# Mutating a minibinder against METTL21D

METTL21D is a protein-lysine methyltransferase, an enzyme that adds methyl groups to lysine side chains. The sequence used here came from a bilaterian animal and may represent a single domain.

Target sequence: MAAQLQDSGDENYFIREIEKNDGSCLQIKQCSKGDVGCVVWDAAIVLSKYLETKQFYDPQGGVSKWANKNILELGAGTGVVGLMAATLGAHVTVTDLEDLQHLLQMNIRDNQALVSSGSIVAKVLKWGEDVTEFLPPPDFILMADCIYYEESVKPLVKTLKDLAGPGTCVICCYEQRTMGNNPEVEKQFFELLLRDFRSEEIPLERQDPEFSSPDIHILHLYPLA

The site combined helices, strands and several loops, and the starting design was a 63-residue minibinder.

Starting sequence: ENYYFNKEFVEEVFREAYEDLGTDDLEEIVEEVKIRYALENLFVRFRLEDYVPEEILERLKKQ

Modelled complex:
Amino acid sequence: MAAQLQDSGDENYFIREIEKNDGSCLQIKQCSKGDVGCVVWDAAIVLSKYLETKQFYDPQGGVSKWANKNILELGAGTGVVGLMAATLGAHVTVTDLEDLQHLLQMNIRDNQALVSSGSIVAKVLKWGEDVTEFLPPPDFILMADCIYYEESVKPLVKTLKDLAGPGTCVICCYEQRTMGNNPEVEKQFFELLLRDFRSEEIPLERQDPEFSSPDIHILHLYPLA
Amino acid sequence: ENYYFNKEFVEEVFREAYEDLGTDDLEEIVEEVKIRYALENLFVRFRLEDYVPEEILERLKKQ
């Protein structure tokens, strides 16, 4: 892959359009290179469309189950999942490392017109570090495709334990990978997590009929005590 | 649909990623292919990992 130098004023972004059930569209900037190489992963699409399913939201009905909920997203990347939640009326904090903040802020700004009754802000959160800024515990913690680096497993589990309260539901969406060390990383994560959380796997029939895959799992996780 | 997810086409995307990256890390190659599909706005309903060309798998085993 050849590196290409570009003028500072014009960044090379690829737009991904995510159509909402009401026919409006999120316009998500993606970057293959530069500081972070961030794209909308399939798990983020699956989770975003899951939030719109009729168990949570009827575009013809009215009240979204997400309305006025406090939601924190871990490893938000482009921010598409958190943005979807915010368009459904939630008060969302999307988090990632410092290098992702510019991309997150652009995507928030570009989609602000769709966030009419909710809210969304971007903040830095490094897994394993102090979470006091994000307390009291949110109603939901969202995470899409956060389980792939072995060195992140213990910090991520610690962050989940530190953030989740008795009323918190963690919604974890991940793509099951079979190559390299991925199966061991996934095993390690769930072995640690399930010491302090119980899980409920969401079957495909409760997911979006178009944006779902047998290789991509959605779990609801609840702290044990 | 068929043209982006045809086995021969997917294998060629893997070959391009392998040549472009110059890595012996299979996970990096698979991730790069997933990035390329994401940039084309394509949702993949199957495991891309299953389409790594055999000649690449054999070369990486010698590592």

The binder's second helix lay against target residues F14, V39 and W41 and reached the stretch from E175 to N182. The loop after that helix met target D42, I45 and V46, along with the segment from E210 to D215.

All structures and binding effects described here were computed, and none was measured in an experiment. Each round mutated the best design so far, called the template.

## Round 1: N41→D and R47→N

In the prediction, N41→D with R47→N seemed to diminish affinity sharply. Binder N41 had hydrogen-bonded to the backbone of target I15 and rested against R16, while binder R47 had formed a salt bridge with target D215. The variant could not be placed reliably. Losing that charge pair may have mattered, but the two mutations were not tested separately, and both were dropped.

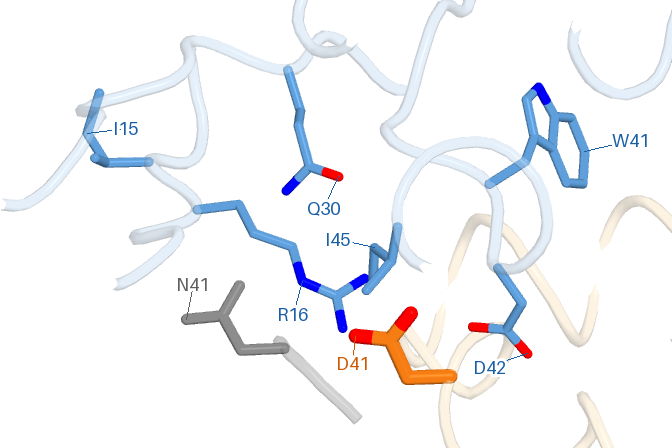
N41→D overlaid on the template's pose, with the old side chain in gray, the new one in orange and target residues including I15, R16 and D42 in blue. These views use one predicted model apiece and draw its polar contacts as dashes; the text follows the consensus of the predictions, so the two can differ.

## Round 2: E28→D

After E28→D, the binder showed a large loss in predicted affinity relative to the template. Binder E28, in the second helix, had no stable target contact, so the contacts do not explain why the variant lacked a dependable pose. Aspartate suits helices less well than glutamate and may have unsettled this one. E28 stayed.

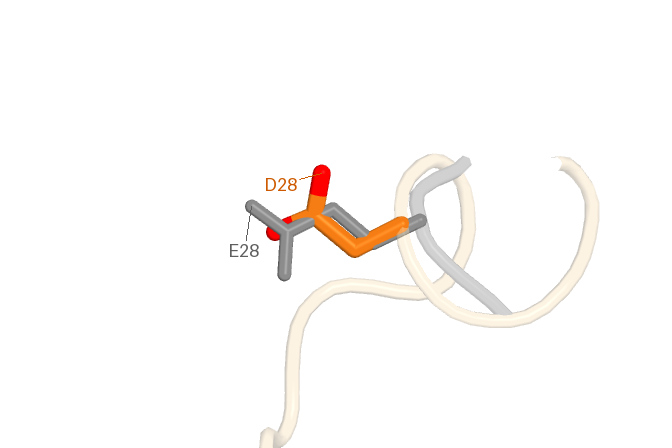
E28→D overlaid on the template's pose, with no target residue near enough to draw.

## Round 3: V52→A

With V52→A, modelled binding came out far weaker than for the template. This binder loop residue had only grazed target M179, yet the alanine variant had no clear placement. So light a contact hardly accounts for the loss, and valine may instead have supported the loop's shape. It was retained.

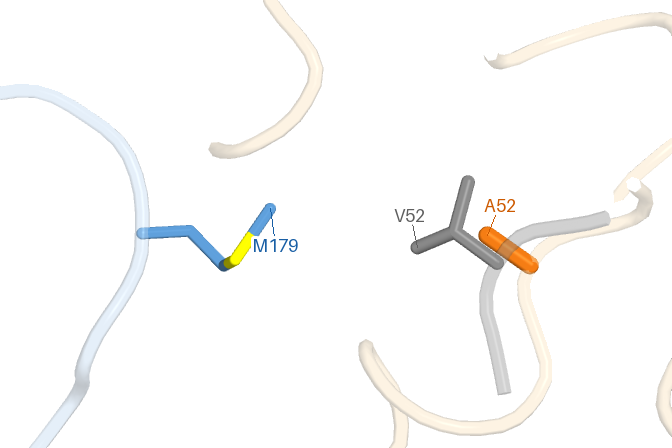
V52→A beside target M179.

## Round 4: E31→Q

Against the template, the E31→Q variant roughly tied on predicted affinity. The helical glutamate had leaned on target W41, and glutamine touched both W41 and Y148. Elsewhere, binder N41 lost its hydrogen bond to target I15. The negative charge at position 31 appeared dispensable, but the mutation was not carried forward.

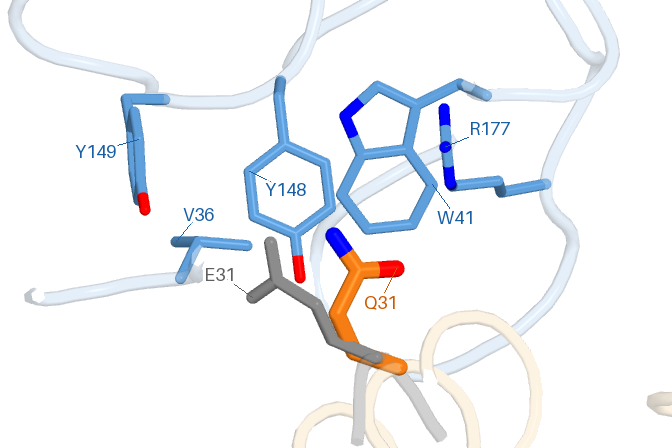
E31→Q with target residues including W41, Y148 and R177.

## Round 5: R45→P

Binding was computed for R45→P, which helped. In the binder's loop, arginine had hydrogen-bonded to the backbone of target E210, whereas proline merely brushed S212, S213 and P214. Binder E31 gained contact with target Y148 and binder A38 gained a backbone hydrogen bond to target R16, although binder L39 lost contact with target V39.

Proline restricts the backbone, so it may have held the loop in a shape suited to the site. This variant became the template.

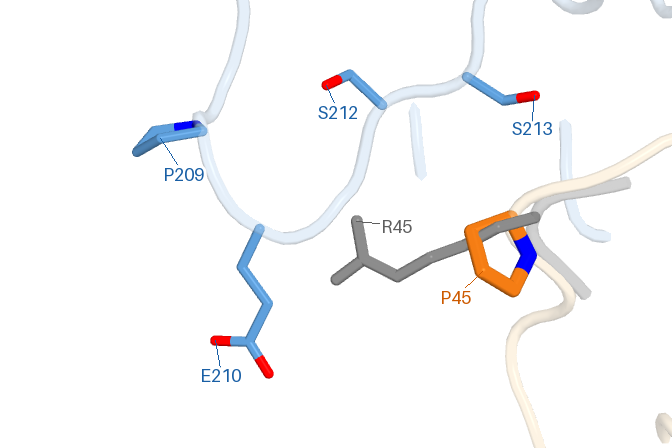
R45→P near target P209, E210, S212 and S213.

## Round 6: P45→D

According to the prediction, P45→D made the binder much worse at holding the target. Proline had sat lightly against target S212 to P214, and no trustworthy pose emerged with aspartate. The mutation probably freed the loop while bringing a negative charge near target E210 and D215. Proline stayed.

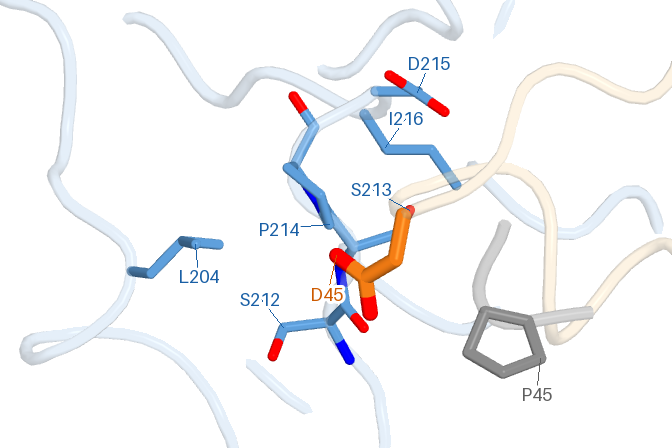
P45→D overlaid on the template's pose, near target S212, S213, P214 and D215.

## Round 7: E49→H

E49→H seemed to diminish predicted affinity greatly. Binder E49 had nestled against the target loop of R177, T178 and M179, hydrogen-bonding to both the backbone and side chain of T178. The histidine variant found no convincing position and was discarded. A mostly neutral ring was probably a poor substitute for a flexible carboxylate that could accept hydrogen bonds beside an arginine.

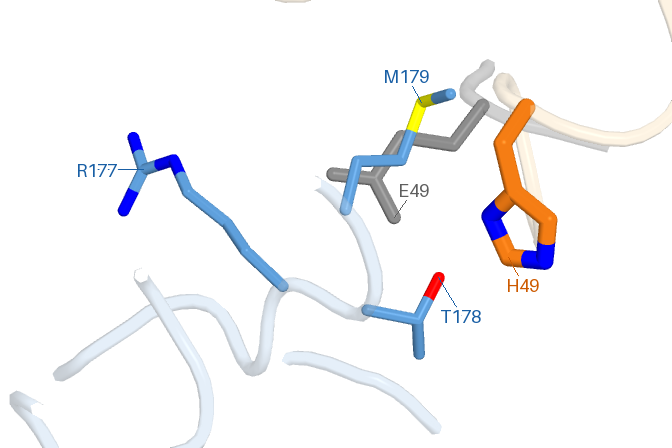
E49→H beside target R177, T178 and M179.

## Round 8: N41→Q and P45→L

After N41→Q and P45→L, the binder showed a steep loss in computed affinity. In the template's loop, N41 had rested on target R16 and P45 had skimmed target S212 to P214. The variant's placement was uncertain. Losing proline's rigidity would fit round 6, but the longer side chain at position 41 could also have contributed. Neither mutation was kept.

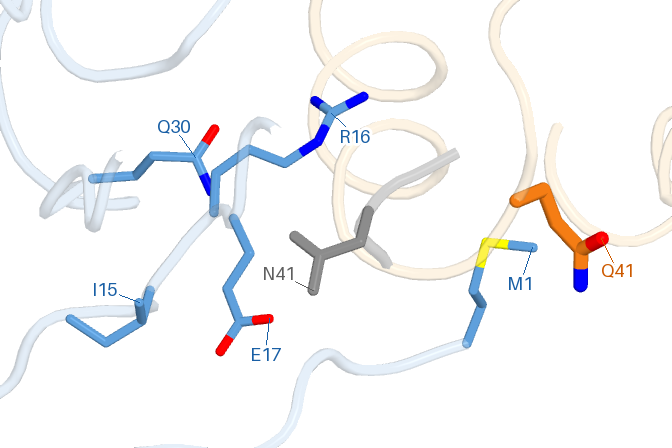
N41→Q overlaid on the template's pose, near target I15, R16, E17 and Q30.

## Round 9: R36→Y

With R36→Y, predicted binding came out stronger than for the template. The helical arginine had scarcely reached target M1, and tyrosine made no lasting target contact. Elsewhere, binder E27 gained packing against target N182, binder E31 shifted from target Y148 to W41, and binder R47 lost its salt bridge and backbone hydrogen bond to target D215.

These contacts offer no clear explanation, and the benefit may have arisen within the binder itself. Y36 joined P45 in the template.

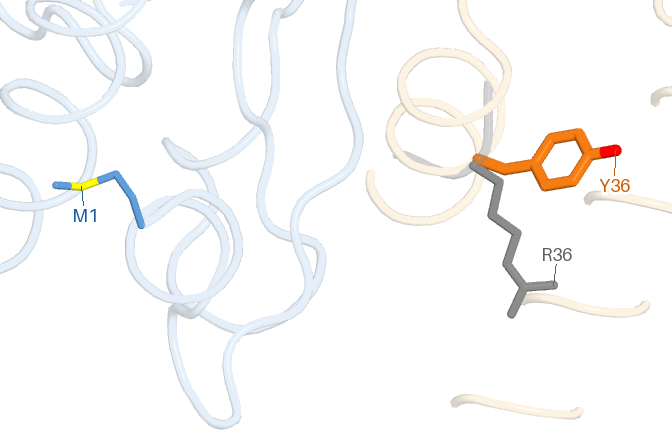
R36→Y with target M1.

## Round 10: I35→V

Against the template, the I35→V variant about tied on modelled affinity. Both side chains sat against target W41 from the binder's helix, while binder E31 moved from W41 to target Y148. The smaller hydrophobic residue apparently covered the tryptophan adequately. The template kept I35.

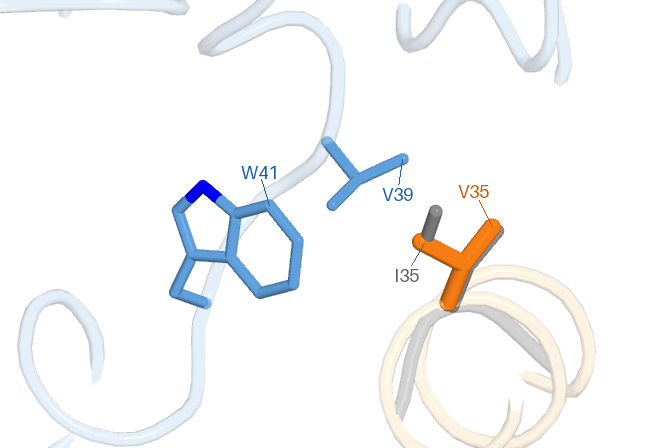
I35→V beside target V39 and W41.

## Round 11: F43→L and R47→K

Binding was modelled for F43→L with R47→K, which hurt it badly. Binder F43 had been tucked among target D42, I45, V46, F211 and S212. Binder R47, in the same loop, had touched target D215 and hydrogen-bonded to the backbone of Q176. Although the mutations preserved hydrophobicity and charge respectively, the variant had no reliable pose, suggesting that shape mattered at one or both positions. The pair was dropped.

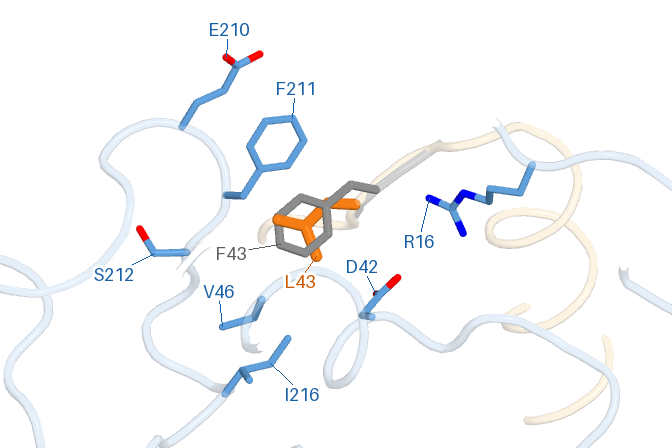
F43→L among target residues including D42, V46, F211 and I216.

## Round 12: F43→L

According to the prediction, F43→L alone made the binder far worse at holding the target. Again no dependable pose emerged, so this mutation was damaging even with binder R47 intact. Phenylalanine's broad ring had spanned the target's D42 helix and F211 loop, a space that leucine probably could not fill. F43 stayed.

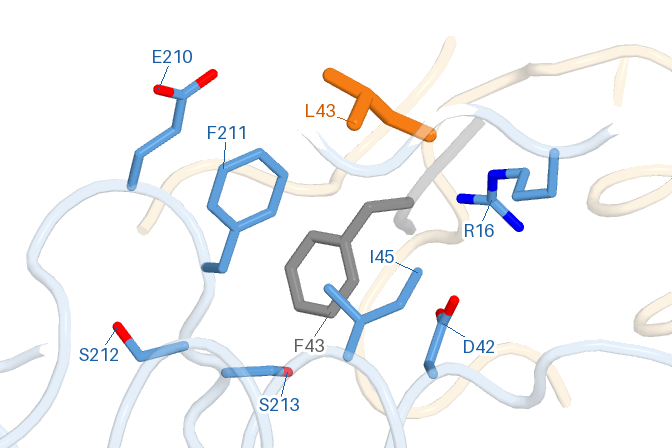
F43→L overlaid on the template's pose, near target D42, I45, F211 and S212.

## Round 13: K34→R and N41→G

Together, K34→R and N41→G seemed to enhance predicted affinity. In the binder's helix, R34 kept lysine's salt bridge to target E175 and added packing against W41, E175 and R177, despite remaining near the like charge of R177. In the loop, G41 retained only faint contact with target R16. The backbone hydrogen bond from binder A38 moved from target R16 to Q30, and binder E31 shifted from target W41 to Y148.

Arginine's flat guanidinium group may have fitted well beside the tryptophan, or glycine may have eased the turn out of the helix. Neither was tested alone, and both entered the template.

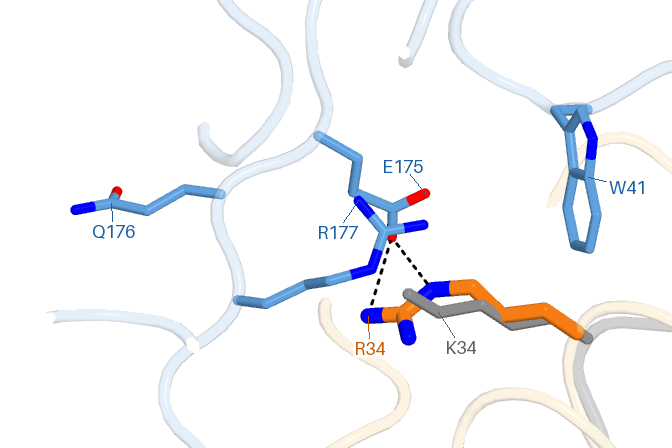
K34→R with target W41, E175, Q176 and R177.

## Round 14: E27→Q

After E27→Q, the binder showed near parity with the template in predicted affinity. Helical E27 had lain along target M179 to N182, accepting backbone hydrogen bonds from N181 and N182. Glutamine kept the N181 bond and touched target Y148 and N182, perhaps offsetting what it lost. E27 remained.

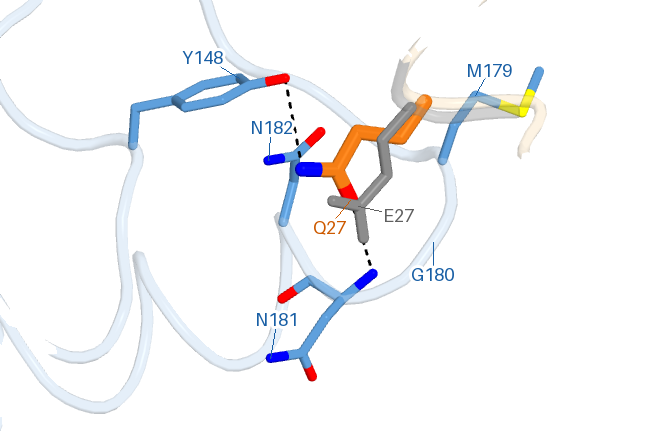
E27→Q near target Y148, M179, G180, N181 and N182.

## Round 15: E31→N

With E31→N, computed binding came out about equal to the template's. Binder E31 had rested on target Y148 and formed a salt bridge with R177, while the shorter asparagine only skimmed these residues and W41. Binder E27 also lost its contact with target G180 and its hydrogen bonds to N181 and N182. Those polar links appeared to be expendable, though the template went unchanged.

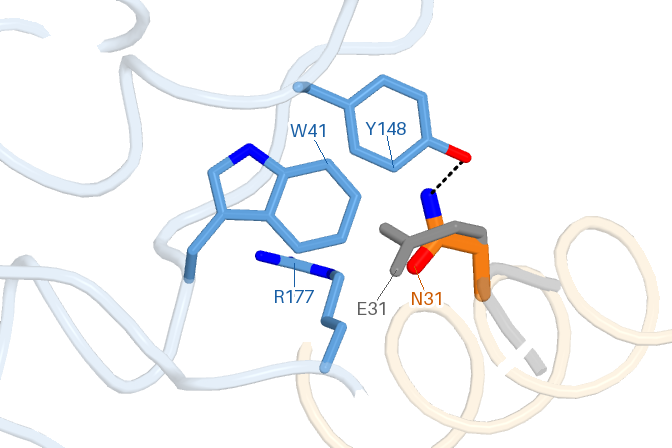
E31→N beside target W41, Y148 and R177.

## Round 16: E31→I and L39→K

Against the template, the variant with E31→I and L39→K lost heavily on predicted affinity. In the binder's helix, I31 touched target V36 in place of Y148 and R177, while K39 kept target F14 and S32 but lost V39. Binder E27 lost its hydrogen bonds to the target, although binder R47 gained contacts, including a salt bridge to target D215.

Since position 31 had tolerated other residues, a lysine on a largely hydrophobic patch is a plausible cause. Those earlier replacements were polar, however, so isoleucine cannot be cleared. Both mutations were dropped.

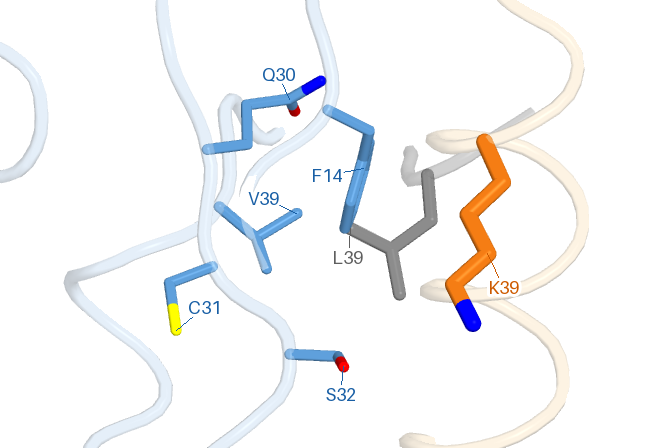
L39→K near target F14, Q30, S32 and V39.

## Round 17: F43→E

Binding was predicted for F43→E, which hurt it severely. The binder's phenylalanine had by now added target I216 to its contacts, and the glutamate variant could not be positioned with confidence. A carboxylate probably suited neither the hydrophobic walls of this pocket nor the charge of target D42. F43 stayed.

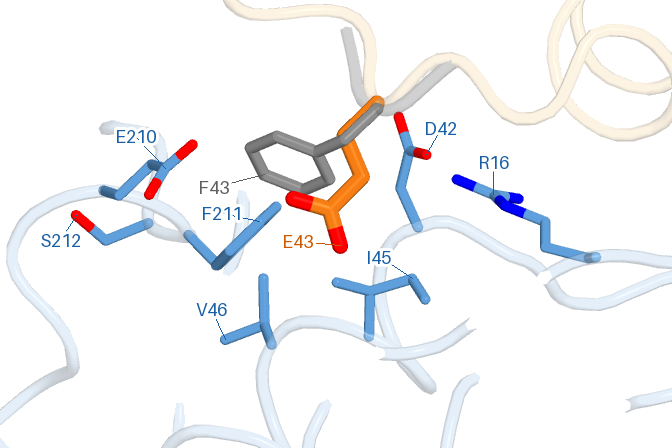
F43→E overlaid on the template's pose, near target D42, I45, V46, F211 and I216.

## The resulting design

The best design was the template from round 13, carrying K34→R, R36→Y, N41→G and R45→P. It was predicted to bind far better than the starting design, with a confidently modelled interface.

Final sequence: ENYYFNKEFVEEVFREAYEDLGTDDLEEIVEEVRIYYALEGLFVPFRLEDYVPEEILERLKKQ

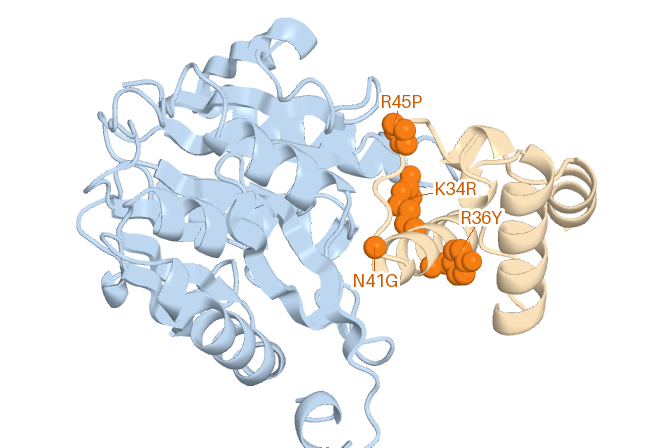
The whole final complex, with the target in pale blue, the binder in pale orange and side chains that differ from the start as orange spheres.

## What METTL21D wants from a binder

In the binder's loop, the predictions favored phenylalanine at position 43, in the pocket lined by target I45, V46, F211 and I216, and glutamate at 49, hydrogen-bonded to target T178. They also favored proline at 45 and valine at 52, possibly for their effect on loop shape.

Along the binder's helix, the favored design placed a branched hydrophobic residue at 35 against target W41 and leucine at 39 against target F14 and V39. Arginine at 34, paired with target E175, was favored in combination with glycine at binder position 41. Tyrosine at 36 helped without a steady target contact, and binder positions 27 and 31 tolerated neutral amides.

The predictions argued against leucine or glutamate at binder position 43, aspartate at 28 or 45, histidine at 49, alanine at 52, and isoleucine at 31 combined with lysine at 39. Several of these were modest chemical changes, and some lay at the edge of the interface or beyond it, so the residues that may shape the binder deserve as much care as those that touch the target.